The target was the SEC-C domain-containing protein from Eubacteriaceae.

Target sequence: MSLYADWKQTIEDNSQTAAGQRAFWDGFCEREKHIYEDLLGRQEARVTGTVAAFAKKYAMPETEILGFLDGISESLTNAPPTLDEVTADREWILDIDWEKLYWNMVKVPAPWLYELPQWEGILSADRRKAIYKKCRARNTVIKEQKVGRNDPCPCGSGKKYKKCCGRI

Starting minibinder sequence: DEEEDERLNLLLAQAVLEEVNKAKNEEEFYEIVKYWYEMHKRFYPHDNEFSDMISELFDDYLDDDGTIDVEEFKEKLEEIIKELEQ

Predicted starting complex, target first:
């Protein structure tokens, strides 16, 4: 059983009630925020680590470090770790693309992350504002062009997209 | 693993439905959906049909264009849950 499978099991174990599930995510997001505060504060784009070292440093279960790795994976210039292959002592390298990271935090949106004051040392206020505006405008355009599964099919059949051209 | 991914999406969908059923007004409803939209996008498996259905439902409700209302959101969410429970 991989650590990533254990992470998914942790989510399931903490999801027995809606209130428990919300409490789990609130707690995890606060602990994950501390990782980002540290990474942004140090301003070093290349981060080398292991799950065991990060878990100890940030006082988190090893499974939750897989949650962090999952969350940052699309914000790198290098190939992200293959989550199912990550073990406690295997070294990984995160080459963080700061503009991609900021973009992805805005895209979610994750204001508890993109509003961190440590961003001031990494991207200028003007650059952060430009990324924010572009990301929000792009999201609006993409939604307007997207054909939803329940939308009328663009072929003109009168059927829902999922029952016509979008049929799996 | 595919079964595990479906269970995670089911648990999220059930949490959303339970919370929105307790919402006292449309503002509270919106904030609940927005919260789970953010958690779903960051932390839940996205390489399957059920995740796509959930994502589309969130998008349809949260879109400023207002493509679906509160009752339609609940109806569609219940349909997704039913399919996941099979």
């Amino acid at each position: 059983m991989s650590l990533y499978a254990d992470w998914k099991q942790t989510i399931e174990d903490n999801s027995q009630t809606a209130a428990g599930q919300r409490a789990f995510w609130d707690g995890f997001c606060e602990r994950e925020k501390h990782i980002y505060e540290d990474l942004l504060g140090r301003q070093e784009a290349r981060v080398t680590g292991t799950v065991a070292a990060f878990a100890k440093k940030y006082a988190m279960p090893e499974t939750e470090i897989l949650g962090f790795l999952d969350g940052i994976s699309e914000s790198l210039t290098n190939a992200p770790p293959t989550l199912d292959e990550v073990t406690a002592d295997r070294e990984w390298i995160l080459d963080i693309d700061w503009e991609k990271l900021y973009w992805n935090m805005v895209k979610v949106p994750a204001p508890w992350l993109y509003e961190l004051p440590q961003w001031e040392g990494i991207l200028s206020a003007d650059r952060r504002k430009a990324i924010y505006k572009k990301c929000r405008a792009r999201n609006t355009v993409i939604k307007e062009q997207k054909v939803g599964r329940n939308d009328p099919c663009p072929c003109g059949s009168g059927k829902k997209y999922k029952k016509c051209c979008g049929r799996i | 693993d595919e079964e595990e991914d479906e269970r995670l999406n089911l648990l999220l969908a059930q949490a959303v439905l339970e919370e929105v059923n307790k919402a006292k007004n449309e503002e509270e409803f919106y904030e609940i959906v927005k919260y789970w939209y953010e958690m779903h996008k960051r932390f839940y498996p996205h390489d399957n049909e059920f995740s796509d259905m959930i994502s589309e439902l969130f998008d349809d409700y949260l879109d400023d264009d207002g493509t679906i209302d509160v009752e339609e959101f609940k109806e569609k969410l219940e349909e997704i849950i039913k399919e996941l429970e099979q």

Every structure and outcome here was computed, and none was measured.

If binder Tyr30 were mutated to Phe, the prediction ran, binding would probably be untouched. Neither ring made lasting contact with the target from this position in helix 2, so the hydroxyl had no evident job at the interface. The starting design remained the parent.

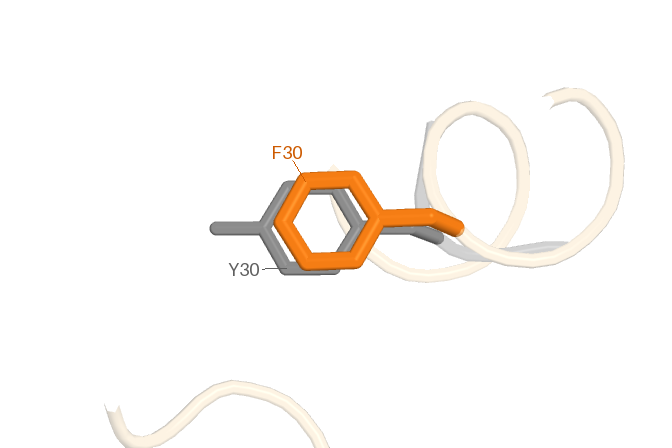
Tyr30 to Phe, with the old side chain gray and the new one orange; target residues, blue in close-ups, were too distant to draw. Only one of the repeated predictions is pictured each time, with dashes for its possible hydrogen bonds; the text counts only contacts that most of the models share.

With Glu4 to Met, the binder was predicted to hold the target more avidly. In helix 1, Glu4 had rested against target Lys8, close to the like charge of target Glu12. Methionine lay against target Lys8 and Gln9, probably relieving the repulsion while preserving the packing. Binder Glu18 and Glu19 also gained contacts with target Ala18. This variant became the parent.

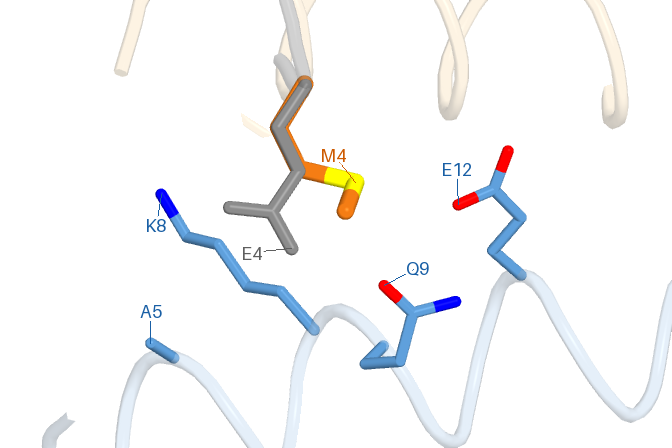
Glu4 to Met beside target Lys8, Gln9 and Glu12.

Asp5 to Thr, Glu18 to Lys, Arg42 to Trp and Glu56 to Arg together brought a predicted loss in complex formation. Thr5 gave up a salt bridge to target Lys8, and Lys18 a hydrogen bond to the backbone of target Ala18. Trp42 replaced a salt bridge to target Glu32 with a hydrogen bond, while Arg56 put positive charge near target Arg149. Poorer charge pairing was a plausible cause, and the parent was kept.

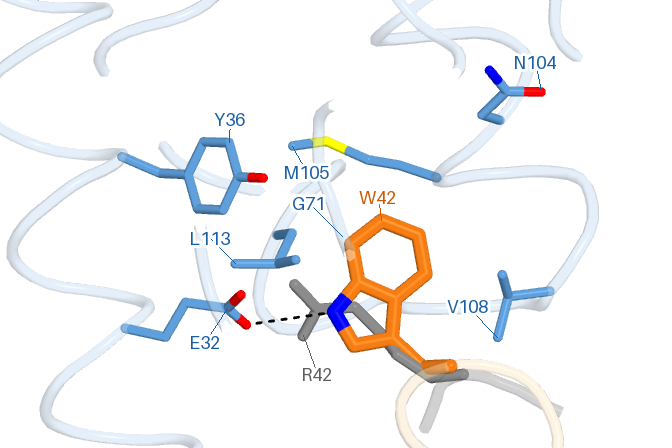
Arg42 to Trp among target Glu32, Val108 and Leu113.

Predicted binding after Met4 to Glu, Ala15 to Trp, Glu18 to Leu and Phe43 to Trp was greatly reduced. No reliable complex emerged, and the variant was dropped. Ala15 had faced target Ala18, and Phe43 had nestled against target Trp25, Phe28 and Cys29. Tryptophan may have overfilled either site, adding to the cost of restoring Glu4.

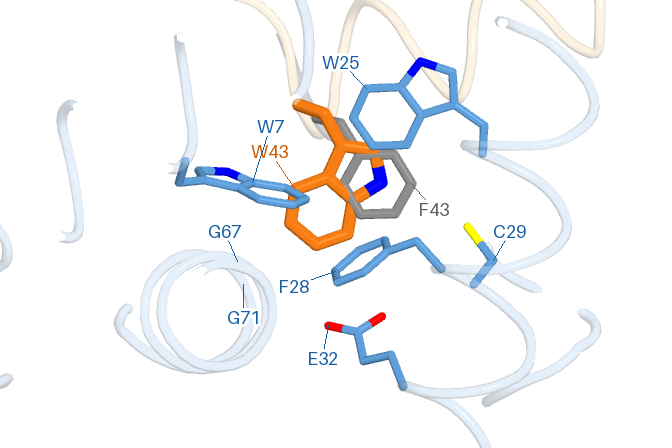
Phe43 to Trp near target Trp25, Phe28 and Cys29.

If Asp64 were changed to Glu, binding was expected to stay about the same. Neither acid engaged the target steadily from this loop. Elsewhere, binder Asp52 met target Lys162 and binder Arg7 stopped packing against target Glu12, with no apparent net effect. The parent stood.

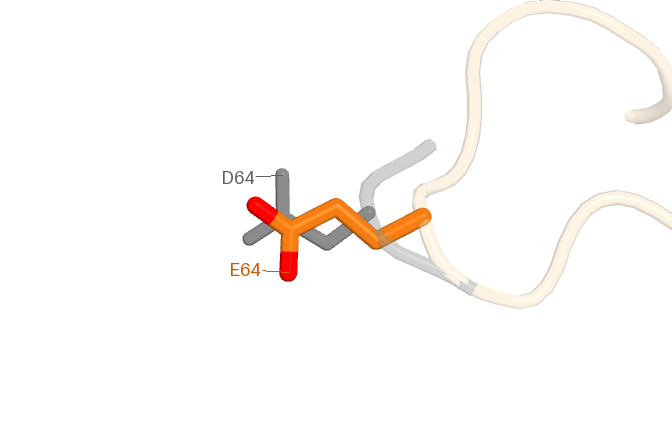
Asp64 to Glu, with no target residue near enough to draw.

With Lys34 to Phe, Arg42 to Asn and Asp64 to Glu, the modelled binder bound more avidly. In helix 2, Asn42 surrendered the salt bridge to target Glu32 but kept touching target Val108, added target Trp112 and hydrogen-bonded to the backbone of target Pro109. Binder Tyr37 and Glu38 settled against target Pro109 and Pro111, although binder Lys41 lost its hydrogen bonds to the target backbone. Positions 34 and 64 made no lasting contact, so a closer fit by the short amide was the likeliest explanation, though it was not tested alone. All three mutations were carried forward.

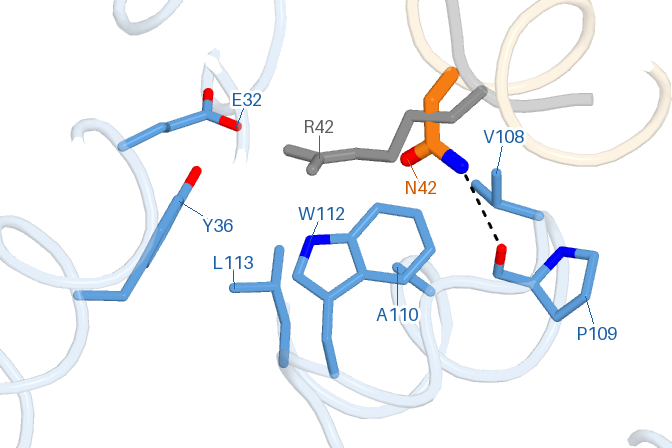
Arg42 to Asn among target Glu32, Val108, Pro109 and Trp112.

The computed consequence of Met39 to Trp, Tyr44 to Ile and Asp59 to Gln was a large loss of binding. Tyr44, just past helix 2, had packed against and hydrogen-bonded to target Trp25; isoleucine, lacking both ring and hydroxyl, did neither. Trp39 still met target Trp25 and Cys29 but lost target Trp112, and binder Asn42 lost its backbone hydrogen bond. Gln59 only grazed target Lys146. Disruption around the target's tryptophans seemed responsible, and the parent was retained.

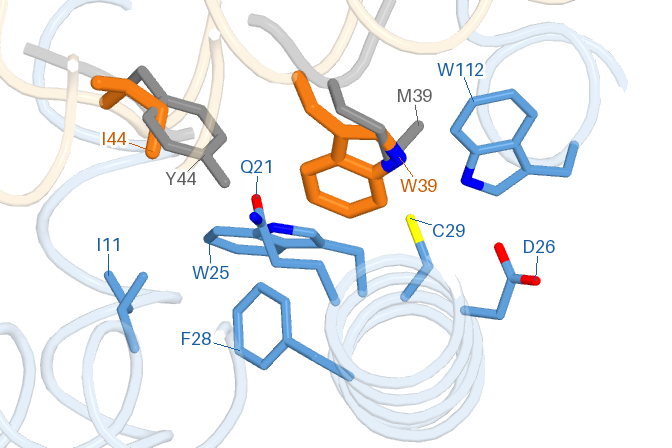
Met39 to Trp and Tyr44 to Ile near target Trp25, Cys29 and Trp112.

Binding after Glu31 to Arg, Ile32 to Phe and Tyr37 to Phe was predicted to fall sharply. The variant had no dependable placement and was discarded. Glu31 had formed a salt bridge with target Arg22, which an arginine would probably repel. Ile32 had brushed the same residue, and Tyr37 had leaned on target Pro109, but their contributions could not be separated.

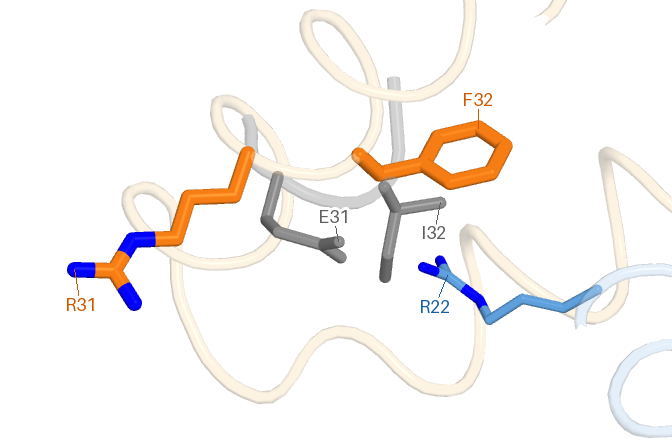
Glu31 to Arg and Ile32 to Phe, laid onto the parent's pose beside target Arg22.

If Leu8 to Ile, Leu12 to Met, Tyr35 to Arg and Phe43 to Tyr were combined, binding was expected to be severely compromised. Without a trustworthy complex, only the parent's contacts offered clues. Leu8 had fitted against target Lys8, Ile11 and Glu12, where different branching might pack poorly. Arg35 could have repelled target Arg22, and Tyr43 would have added a hydroxyl to a largely nonpolar site. None of the mutations was kept.

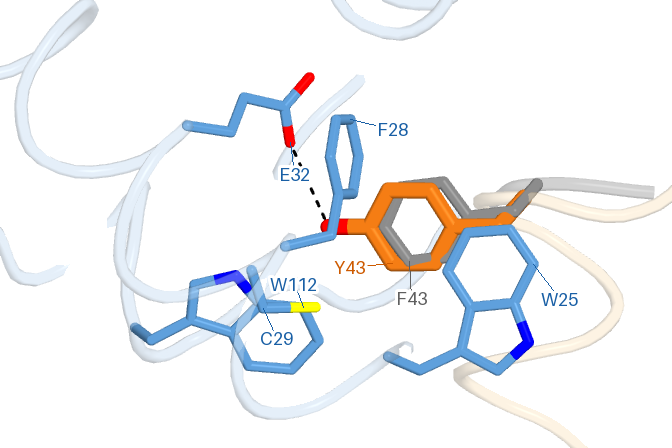
Phe43 to Tyr near target Trp25, Phe28, Cys29 and Trp112.

With Arg7 to Lys, Tyr35 to Leu and Asp65 to Glu, the binder was predicted to bind less avidly. Lys7 kept the charge but not the salt bridge to target Glu12. Leu35 lost tyrosine's hydrogen bonds to target Asp26 and the backbone of target Arg22, along with most of its packing, and Glu65 lost a hydrogen bond to target Asn150. The binder shifted, parting its Trp36 from target Trp25. Any of these losses could have mattered, and the parent stayed.

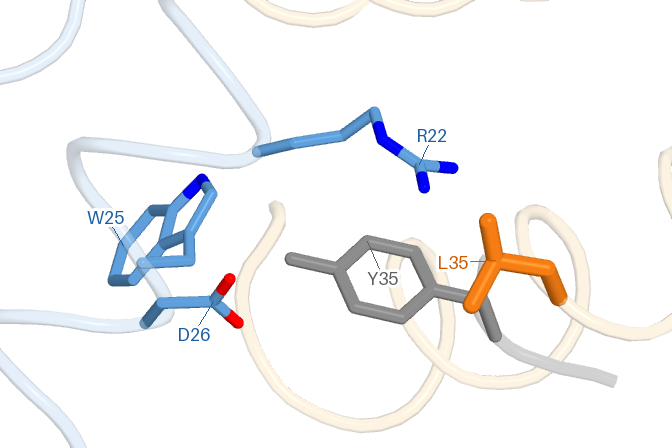
Tyr35 to Leu beside target Arg22, Trp25 and Asp26.

Asp1 to Ser, Lys41 to Met, Glu56 to Gln and Asp63 to Gly produced a predicted gain in complex formation. Met41 touched target Val108 as lysine had, perhaps suiting that nonpolar side chain better, and binder Tyr44 picked up target Ile11. The other mutated positions had little or no contact before or after, so the contacts explained the gain only partly. This variant became the parent.

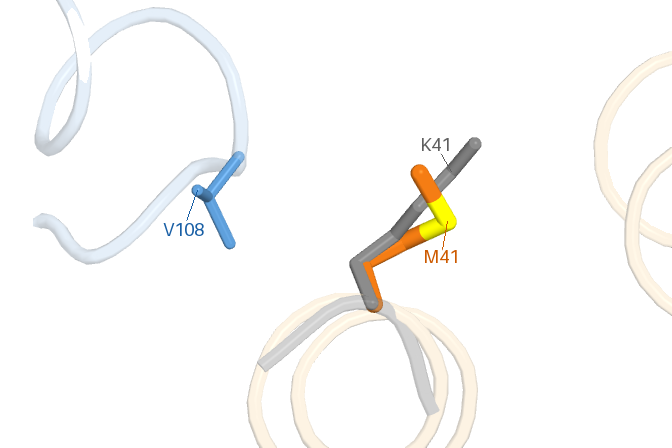
Lys41 to Met beside target Val108, with the old binder laid onto the new pose.

Modelled binding after Met4 to Trp, Leu11 to Arg and Phe43 to Leu was reduced. The smaller Leu43 retained target Trp25 and Phe28 but no longer reached target Cys29 or Trp112. Trp4 hydrogen-bonded to the backbone of target Lys8, whereas Arg11 lost leucine's packing against target Glu12. The binder moved, and its Asp5 and Leu8 lost contacts, suggesting that both helices were seated less well. The variant was set aside.

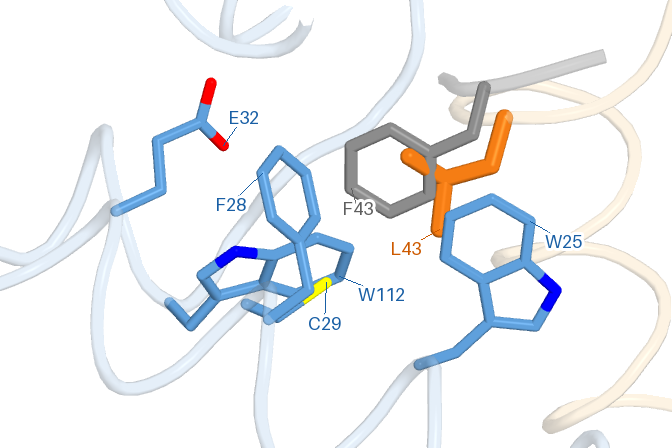
Phe43 to Leu among target Trp25, Phe28, Cys29 and Trp112.

If Glu26 to Asn, Tyr35 to Phe and Asn42 to His were made together, predicted binding would suffer greatly. Binder position 26 had no steady contact either way. Phe35 still lay against target Arg22, without tyrosine's hydrogen bonds. His42 hydrogen-bonded to target Glu32 but let go of target Pro109 and Trp112, and the binder changed position. Either interface mutation could have contributed, and the parent was kept.

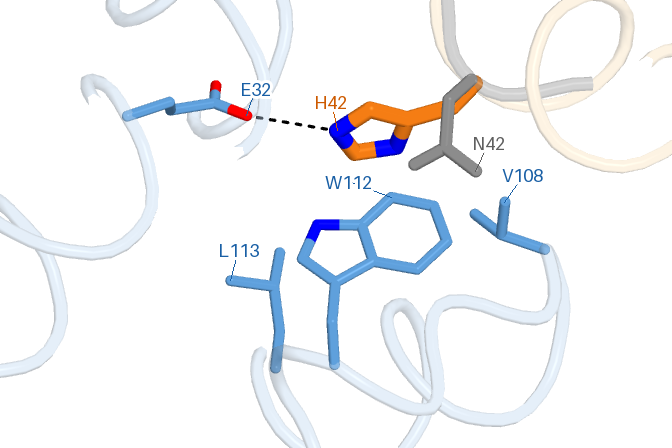
Asn42 to His near target Glu32, Val108 and Trp112, with the old binder laid onto the new pose.

With Leu11 to Asp, Glu19 to Leu and Glu38 to Asp, the binder was expected to bind far less avidly. No convincing bound arrangement was found. Asp11 would have brought negative charge to where leucine had met target Glu12, Leu19 could not keep the salt bridge to target Arg22, and Asp38 may have been too short to reach target Trp112. The variant was rejected.

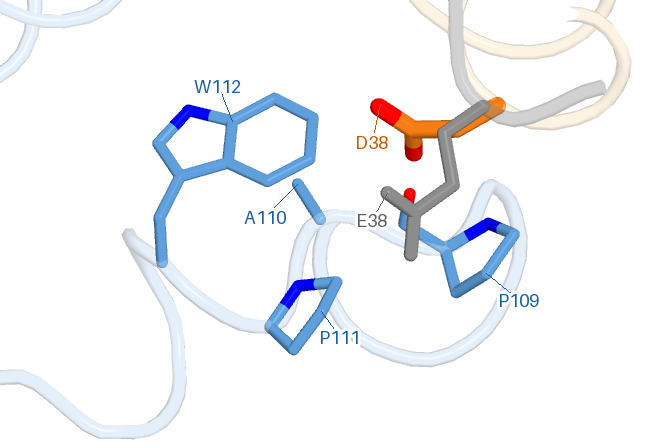
Glu38 to Asp, laid onto the parent's pose near target Pro109, Pro111 and Trp112.

Tyr35 to Phe alone made essentially no difference to predicted complex formation. The hydrogen bonds to target Arg22 and Asp26 vanished, but the ring stayed against the arginine, so the hydroxyl appeared dispensable. This pointed to His42, alone or in combination, as the likelier cause of the large loss in the earlier Phe35 variant. The parent kept its tyrosine.

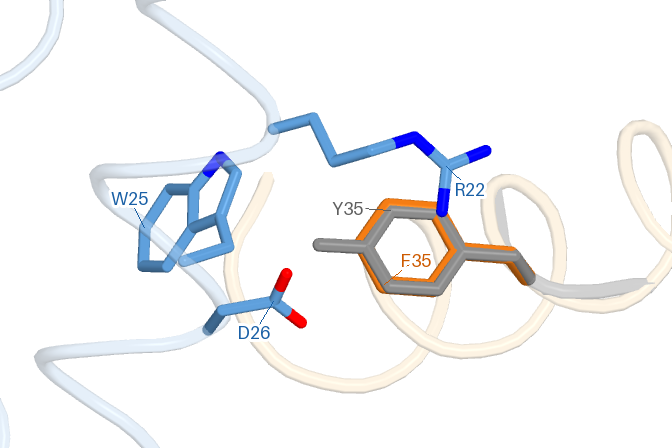
Tyr35 to Phe beside target Arg22, Trp25 and Asp26.

Computed binding after Glu18 to Asp, Glu38 to Phe, Gly63 to Tyr and Gly66 to Arg was much reduced. Phe38 reached target Val108 and Pro109 as well as Trp112, but the binder shifted and its Tyr37 and Asn42 lost their hold on target Pro109, as though the new ring had displaced them. Asp18 lost the hydrogen bond to the backbone of target Ala18. The new loop residues made little or no contact, though replacing glycines may have strained the loop. A new salt bridge from binder Asp59 to target Arg149 evidently did not compensate, and the variant was dropped.

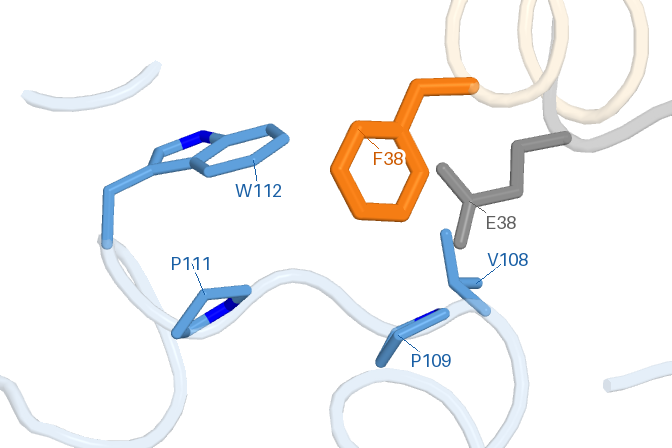
Glu38 to Phe among target Val108, Pro109, Pro111 and Trp112.

The best design carried Asp1 to Ser, Glu4 to Met, Lys34 to Phe, Lys41 to Met, Arg42 to Asn, Glu56 to Gln, Asp63 to Gly and Asp64 to Glu. It was predicted to bind far better than the start, with a confidently modelled interface.

Final sequence: SEEMDERLNLLLAQAVLEEVNKAKNEEEFYEIVFYWYEMHMNFYPHDNEFSDMISQLFDDYLGEDGTIDVEEFKEKLEEIIKELEQ

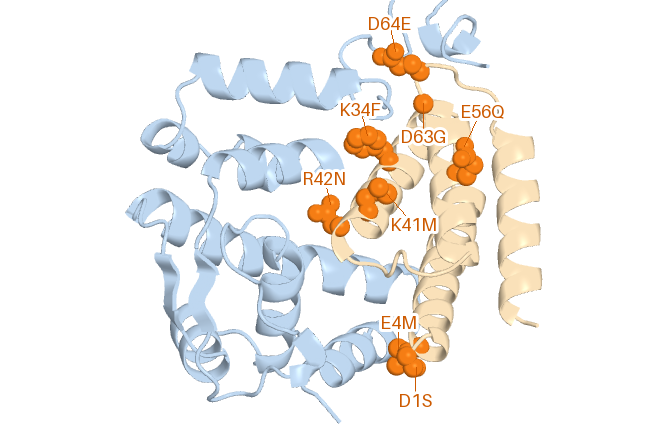
The final complex, with the target pale blue, the binder pale orange and side chains that differ from the start as orange spheres.

Along binder helix 1, the predictions favored methionine over glutamate at position 4, the only gain traced to a single mutation. The favored design combined nonpolar Leu8, Leu11 and small Ala15 with Asp5, Arg7 and Glu19, which paired with target Lys8, Glu12 and Arg22, respectively. In and just beyond helix 2, binder Trp36, Met39, Phe43 and Tyr44 surrounded target Trp25. Position 35 accepted either tyrosine or phenylalanine, while Met41 and compact, hydrogen-bonding Asn42 appeared to suit the target surface from Val108 to Trp112.

On the weaker evidence of combined mutations, the predictions disfavored like charges near target Glu12 or Arg22, losing the aromatic rings at binder positions 35, 43 and 44, and extra bulk at binder positions 15, 38, 39, 42 and 43.